# Mutating a minibinder against SUKH-1

The target was the SMI1/KNR4 family protein SUKH-1 from Dinghuibacter silviterrae.

Target sequence: MNAIKTYLDQLLQQLIKSGSPLVEELQSGVENKKIEGVASKYGINFNEEVYELYSWRNGINESHLESNKLGELELFRLAIFPPFEMAVEDYDCYSRQNNYWKKDLFPLFGSGGGDYYLINCSDDPKVRGMIFYYSPTNYESEARISIFDSLQSLVQSVTICYERQAYQYTSGEDKYLDIDYELEAEICRAYNPLSAYWRADRG

Starting binder sequence: MSFFDELMELYRAFDEFIDRNGGDDREFFYLFREYFYQLRRIKDRDKAREFVEDFIDFLRDGGRLEDLRALLEKLLER

The two are predicted to dock like this:
């Protein structure tokens, strides 16, 4: 099934239309063999969507992350798309070595500042494929709160946020992603009805 | 105690400081995120720990919100 690739291509079109610097920064996709190697190494049952994401693009080159302000490189709210290699480093460090989140959670996106968007790779059908939010704060430090129902709904949500201008890149000398937080929440709540993050009374 | 445990402590100290002092979370969080990212990349872990501990001391030992911006900007200049 390549449904998510269609949504990823639609997202790319919105990035182009929005004048996003990401259009030129995203690296060519990687072969499934590379992802399979990591899956075998750690015993992770990656979702098909993970293979499709990294086949589509391999995030932003690490050297460009070092040479640019992180705000210019956000794909969505507090989320930079790192290459698979960096995601694996963070997974190994945070999950395997230090137990900050369960071994079945894999970091697809991160802020650079310690916040992560983790896809659930467990076999539990209630949560497999859902995206969980991690932050060092009390409520998010156990990655218990789902923020997107799936990677597909994340991609759809973000695409609509660009389309409806909940996400806009500023003009001028410093380009960054300006966010209409109310509109973002409205869109993401509608596209992610199973995810508690967008319910007003989370705590 | 791992270096990453200390980074998480720094994150919590920063969050508590902003909460106490009513800072503009957006502005200060963006500066903090840049600094946090740079700290993760310092290869000399002893030097990185020094920076982290000094920053925690500022956040917990009566640092002022107006001094935080200047501190973060200075640290990012390196």
């Amino acid at each position: 099934m390549n449904a998510i690739k269609t949504y990823l291509d639609q997202l790319l079109q919105q990035l182009i239309k929005s004048g996003s610097p990401l259009v030129e920064e995203l690296q060519s996709g990687v072969e499934n063999k590379k992802i399979e190697g990591v899956a075998s190494k750690y015993g992770i049952n990656f979702n098909e969507e993970v293979y499709e994401l990294y086949s589509w693009r391999n995030g932003i080159n690490e050297s460009h992350l070092e040479s640019n302000k992180l705000g210019e490189l956000e794909l969505f709210r507090l989320a930079i798309f790192p290459p698979f290699e960096m995601a694996v480093e963070d997974y190994d460090c945070y999950s395997r070595q230090n137990n900050y989140w369960k071994k079945d959670l894999f970091p697809l996106f991160g802020s650079g500042g310690g916040d992560y968007y983790l896809i659930n790779c467990s076999d539990d059908p209630k949560v497999r494929g859902m995206i969980f939010y991690y932050s060092p704060t009390n409520y998010e430090s156990e990655a218990r709160i789902s923020i997107f129902d799936s990677l597909q709904s994340l991609v759809q949500s973000v695409t609509i946020c660009y389309e409806r201008q909940a996400y806009q890149y500023t003009s001028g000398e410093d380009k960054y992603l300006d966010i209409d937080y109310e509109l973002e929440a409205e869109i993401c709540r509608a596209y992610n009805p199973l995810s508690a993050y967008w319910r007003a009374d989370r705590g | 105690m791992s270096f990453f445990d200390e980074l998480m402590e720094l994150y919590r100290a920063f969050d508590e400081f902003i909460d106490r002092n009513g800072g503009d979370d957006r502005e200060f969080f963006y500066l903090f995120r840049e600094y946090f990212y740079q700290l993760r990349r310092i290869k000399d872990r002893d030097k990185a720990r020094e920076f982290v501990e000094d920053f925690i001391d500022f956040l917990r030992d009566g640092g002022r919100l107006e001094d935080l911006r200047a501190l973060l900007e200075k640290l990012l200049e390196r």

All structures and binding effects were computed, and none was checked by experiment.

## Trial 1: Trp5, Leu33 and Lys41

Tryptophan in place of the binder's Asp5, leucine in place of Arg33 and lysine in place of Arg41 were predicted to weaken binding. Neither this variant nor the starting design could be placed reliably on the target, so contacts offered no explanation.

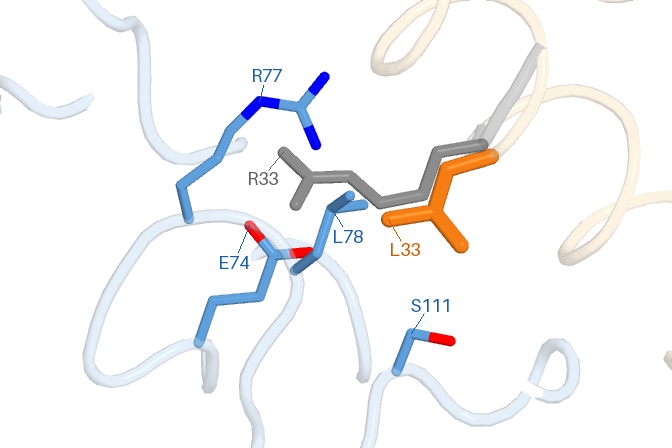
Leucine (orange) in place of Arg33 (gray) near target Glu74, Leu78 and Ser111 (blue), with the old binder laid onto the new pose. Only one of the repeated predictions is pictured each time, with dashes for its possible hydrogen bonds; the text goes by what most predictions agree on, which may be fewer bonds.

## Trial 2: Glu33, Arg34 and Gly41

Glutamate in place of Arg33, arginine in place of Glu34 and glycine in place of Arg41 gave a predicted loss. The binder's second helix gave up positive charge and acquired a poor helix former, but its docking remained too uncertain to blame either.

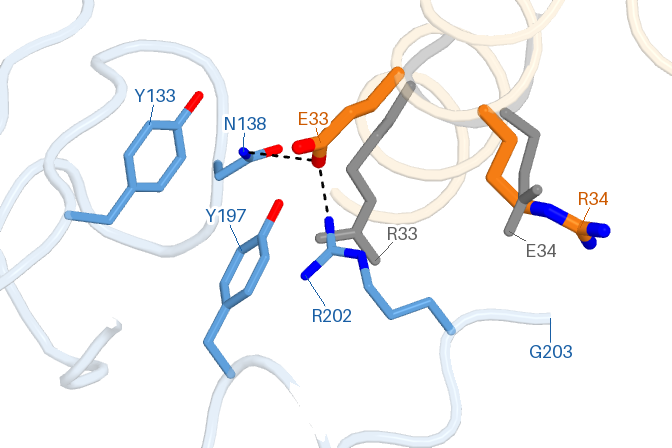
Glu33 and Arg34 near target Tyr133, Tyr197 and Arg202, with the old binder superposed on the new pose.

## Trial 3: Leu37 and Val40

With leucine in place of Tyr37 and valine in place of Arg40, both on the second helix, the modelled interaction got weaker. Again there was no dependable complex to interpret, and the starting design remained the current lead.

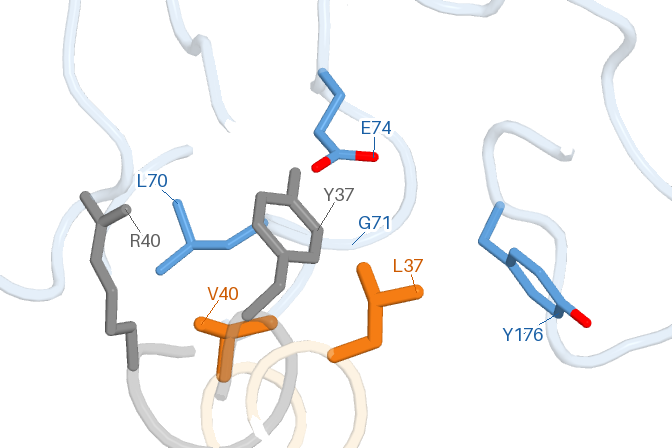
Leu37 and Val40 near target Leu70, Glu74 and Tyr176, with the old binder superposed on the new pose.

## Trial 4: Val8

Valine in place of Met8, on the first helix, was predicted to strengthen binding. A well-defined complex emerged, with Val8 against target Tyr100. Perhaps the compact side chain fitted beside that ring more readily than a long, flexible methionine. This became the current lead.

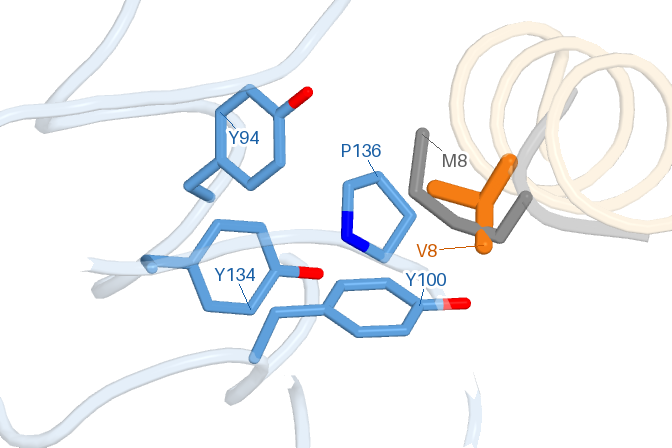
Valine in place of Met8, with target Tyr94, Tyr100 and Pro136.

## Trial 5: His36 and Leu37

Histidine in place of Phe36 and leucine in place of Tyr37 brought a large predicted loss. Phe36 had covered target Gly113 and Gly114, while Tyr37 had lain against target Leu65, Glu66, Leu70, Met86 and Gly112. The variant no longer docked convincingly, possibly because it buried less nonpolar surface.

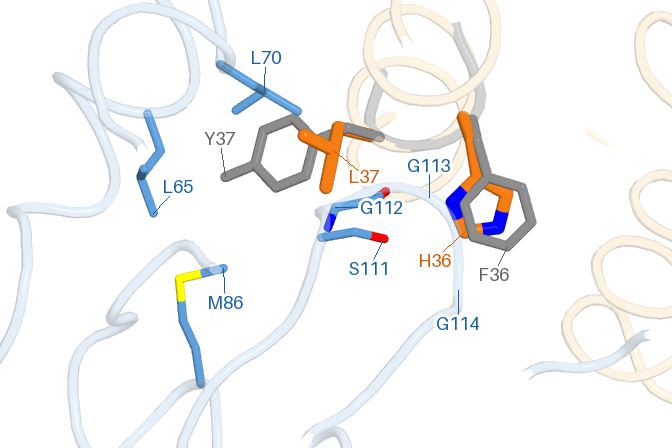
His36 and Leu37 overlaid on the earlier pose, near target Leu65, Met86 and Gly113.

## Trial 6: Lys11

Lysine in place of Tyr11, on the first helix, left predicted binding about the same. The tyrosine's hydrogen bonds to target Asp115 and Ser135 gave way to a salt bridge with Asp115, while packing against target Gly113 and Pro136 survived. The exchange was apparently even, and the current lead kept its tyrosine.

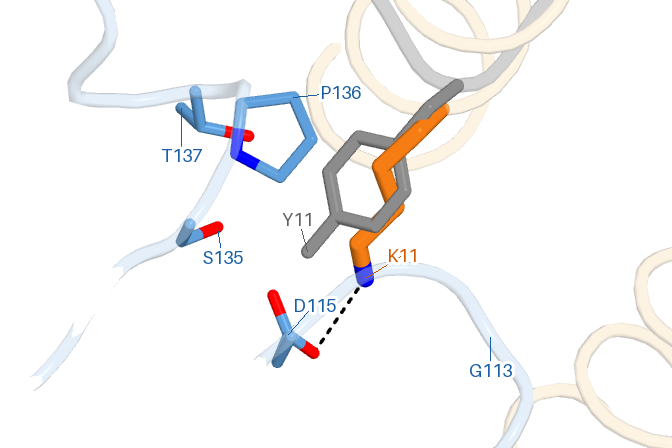
Lysine in place of Tyr11, with target Asp115, Ser135 and Pro136.

## Trial 7: Leu4, His5 and Ile40

The variant with leucine in place of Phe4, histidine in place of Asp5 and isoleucine in place of Arg40 was predicted to bind far worse. Phe4 had rested on target Cys93 and Tyr94, Asp5 had hydrogen-bonded to target Tyr100, and Arg40 had paired with target Asp90. Isoleucine could not supply that salt bridge, one possible reason the placement became uncertain.

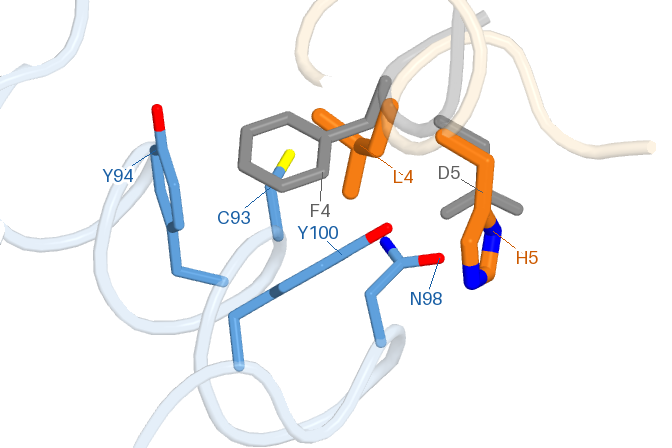
Leu4 and His5 overlaid on the earlier pose, near target Cys93, Tyr94 and Tyr100.

## Trial 8: Gly2, His29 and Tyr40

Glycine in place of Ser2, histidine in place of Phe29 and tyrosine in place of Arg40 made the modelled interaction much weaker. Ser2, in the opening loop, had hydrogen-bonded to target Asn98, and Phe29, on the second helix, had touched target Leu78. No clear binding mode remained, and removing the charge opposite target Asp90 was again a suspect.

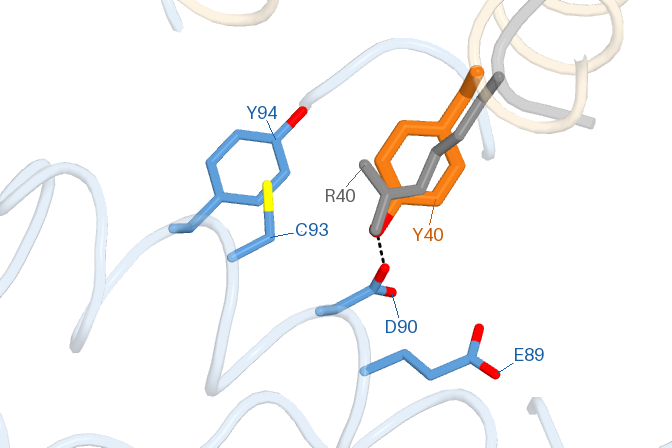
Tyrosine in place of Arg40, with target Glu89, Asp90 and Tyr94.

## Trial 9: Tyr33, Tyr34 and Ala38

Tyrosines in place of Arg33 and Glu34, with alanine in place of Gln38, were predicted to weaken binding. Arg33 had formed a salt bridge with target Glu74, and Glu34 a hydrogen bond to the backbone of target Leu70, whereas Gln38 had only grazed target Glu66. The variant's position was unresolved, perhaps because bulky rings were poor substitutes for those polar contacts.

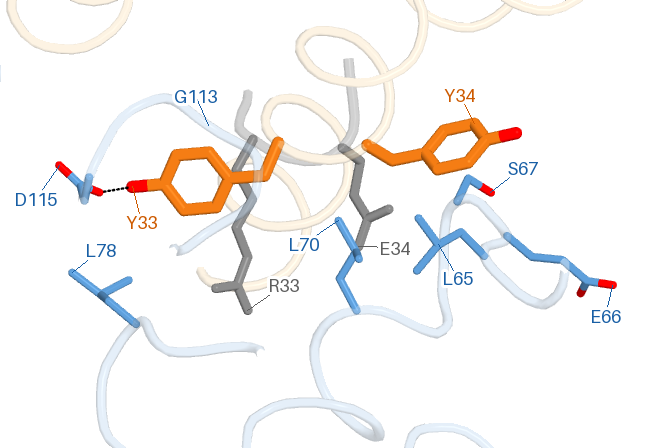
Tyr33 and Tyr34, with target Leu65, Leu70 and Leu78.

## Trial 10: Met4, Tyr33 and Trp41

Methionine in place of Phe4, tyrosine in place of Arg33 and tryptophan in place of Arg41 produced a large predicted loss. Arg41 had formed salt bridges with target Glu62, Glu66 and Glu89. Removing two arginines facing so acidic a surface plausibly explained the lack of a credible complex, though the methionine may have contributed.

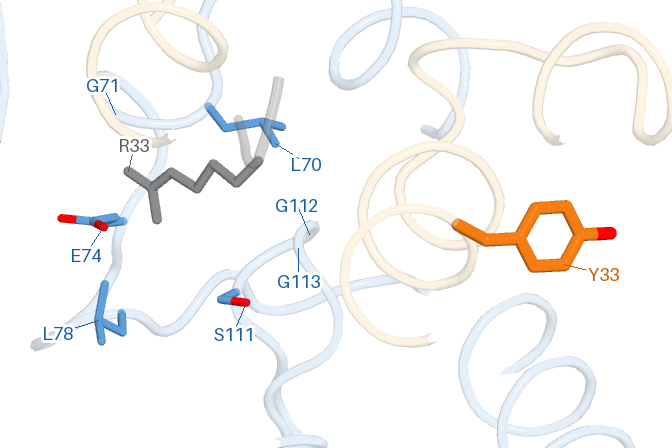
Tyrosine in place of Arg33, overlaid on the earlier pose near target Glu74, Leu78 and Ser111.

## Trial 11: Lys26

Lysine in place of Arg26, on the second helix, was predicted to weaken binding greatly. The docking became unreliable, although the charge was conserved and Arg26 had made no persistent contact with the target. The contacts did not explain this result. The current lead still carried Val8 as its only mutation.

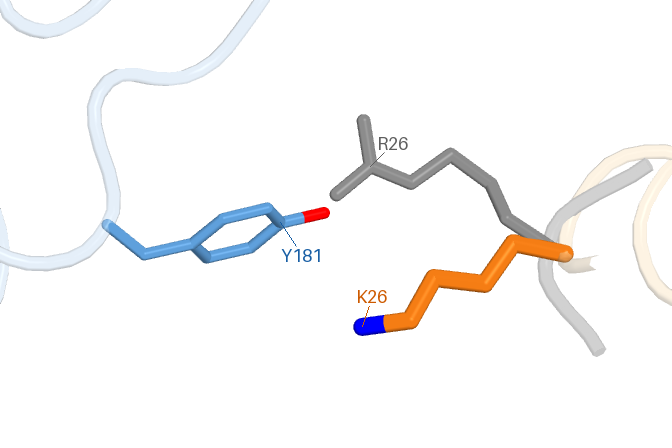
Lysine in place of Arg26, overlaid on the earlier pose near target Tyr181.

## Trial 12: Ile12 and Leu30

Isoleucine in place of Arg12 and leucine in place of Tyr30 gave a predicted gain, and both were carried forward. On the first helix, Ile12 kept the arginine's packing against target Pro136 without its hydrogen bond to that backbone, suggesting that nonpolar contact sufficed. On the second, position 30 went from brushing target Glu74 to brushing Leu78. Binder Phe29 also settled against target Ser111 and Gly113, while Arg41 lost its bridge to target Glu66. Neither mutation could be credited alone.

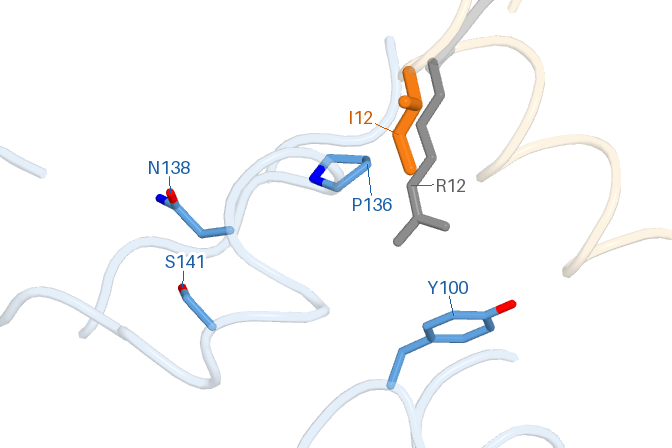
Isoleucine in place of Arg12, with target Tyr100, Pro136 and Asn138.

## Trial 13: Val4, Gln34 and His36

With valine in place of Phe4, glutamine in place of Glu34 and histidine in place of Phe36, the modelled interaction got stronger, and all three entered the current lead. Val4 stayed against target Tyr94 and traded Cys93 for Tyr100. Gln34 hydrogen-bonded to the target backbone at Asn68 as well as Leu70. His36 did likewise at target Gly112 and Gly113, which phenylalanine's ring could not do.

Binder Arg26 also gained a salt bridge to target Glu74, and Arg33 reached target Leu78 and Ser111 as Phe29 withdrew from Ser111 and Gly113. Better pairing with exposed backbone may have helped, but His36 had also been part of trial 5's predicted loss, so the accompanying mutations appeared to matter.

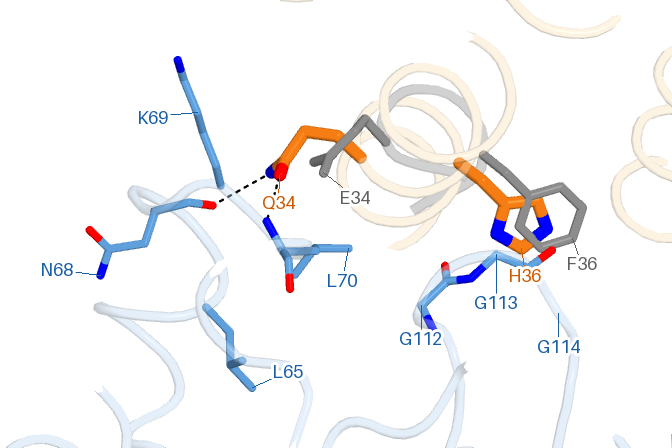
Gln34 and His36, with target Asn68, Leu70, Gly112 and Gly113.

## Trial 14: Ile8, Thr33 and His40

Isoleucine in place of Val8, threonine in place of Arg33 and histidine in place of Arg40 led to a large predicted loss and were not kept. No trustworthy pose remained. The arginines had paired with target Glu74 and Asp90, which their shorter, largely neutral replacements probably could not match. Extra bulk beside target Tyr100 may also have counted.

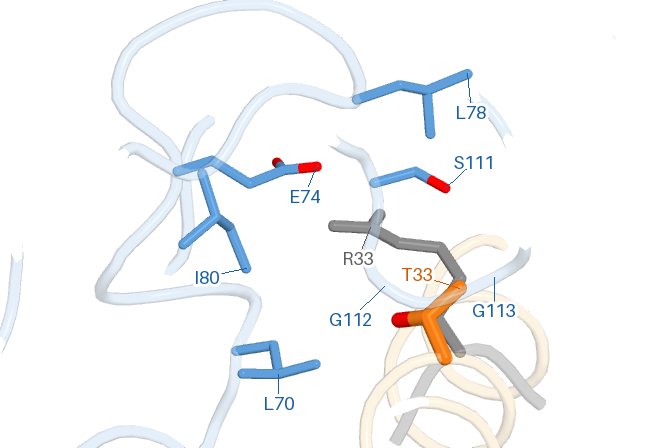
Threonine in place of Arg33, with target Glu74, Leu78 and Ser111.

## Trial 15: Lys11, Lys26 and Leu37

The design with lysines in place of Tyr11 and Arg26 and leucine in place of Tyr37 was predicted to bind better and became the current lead. Lys11 exchanged the tyrosine's hydrogen bonds for a salt bridge to target Asp115. Lys26 lay against target Tyr176, giving up the arginine's bonds to target Glu74 and Leu177. Leu37 covered less than tyrosine had, but retained target Leu65 and a main-chain hydrogen bond to Gly112.

Along the first helix, Val4 and Val8 picked up target Cys93 and Pro136, respectively, and Asp15 hydrogen-bonded to target Thr137. Each mutation had earlier appeared in a neutral or unfavorable variant, suggesting that its value depended on the surrounding sequence.

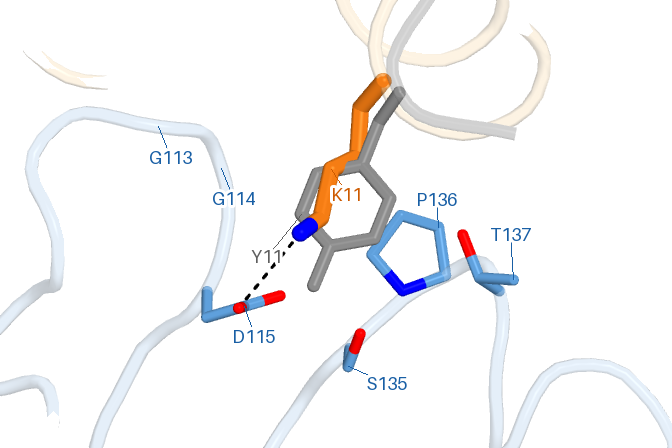
Lysine in place of Tyr11, with target Asp115, Pro136 and Thr137.

## Trial 16: Phe12, Asn34 and Tyr40

Phenylalanine in place of Ile12, asparagine in place of Gln34 and tyrosine in place of Arg40 were predicted to weaken binding sharply. They added bulk beside target Pro136, shortened the amide that had reached the backbone of target Leu65 and Leu70, and removed target Asp90's partner. Any of these could have left the complex so poorly defined.

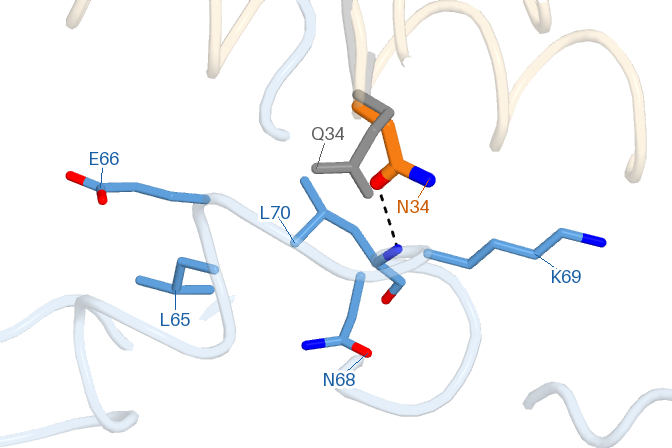
Asparagine in place of Gln34, with target Leu65, Asn68 and Leu70.

## The resulting binder

The best design came from trial 15 and was predicted to bind far better than the start. It carried the mutations to Val4, Val8, Lys11, Ile12, Lys26, Leu30, Gln34, His36 and Leu37.

Final binder sequence: MSFVDELVELKIAFDEFIDRNGGDDKEFFLLFRQYHLQLRRIKDRDKAREFVEDFIDFLRDGGRLEDLRALLEKLLER

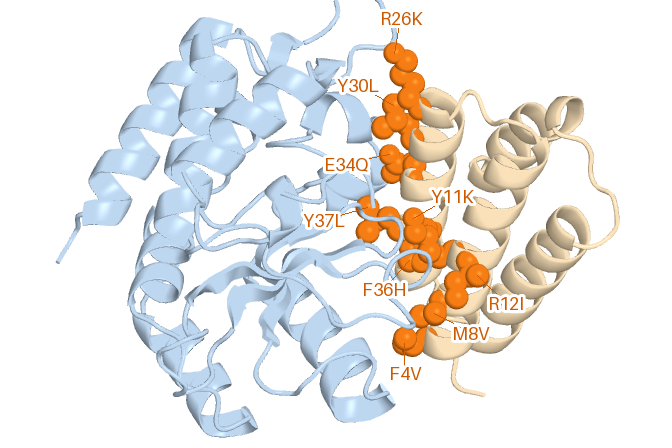
The final complex, with the target pale blue, the binder pale orange and the mutated side chains as orange spheres.

## What this target wanted from a binder

On the binder's first helix, the predictions favored compact nonpolar side chains at positions 4, 8 and 12, against the target's Tyr94, Tyr100 and Pro136, although only Val8 showed its benefit alone. Position 11 could engage target Asp115 through either lysine or tyrosine.

On the second helix, they favored Gln34 and His36 for hydrogen bonding to the target backbone, and a hydrophobic residue at 37 against target Leu65. Arginines met the target's acids: Arg33 paired with Glu74, Arg40 with Asp90, and Arg41 with Glu62, Glu66 and Glu89. Every variant lacking one of these arginines was predicted to bind worse. None was mutated in isolation, but replacing them, particularly with neutral or acidic side chains, was the change the predictions most consistently argued against.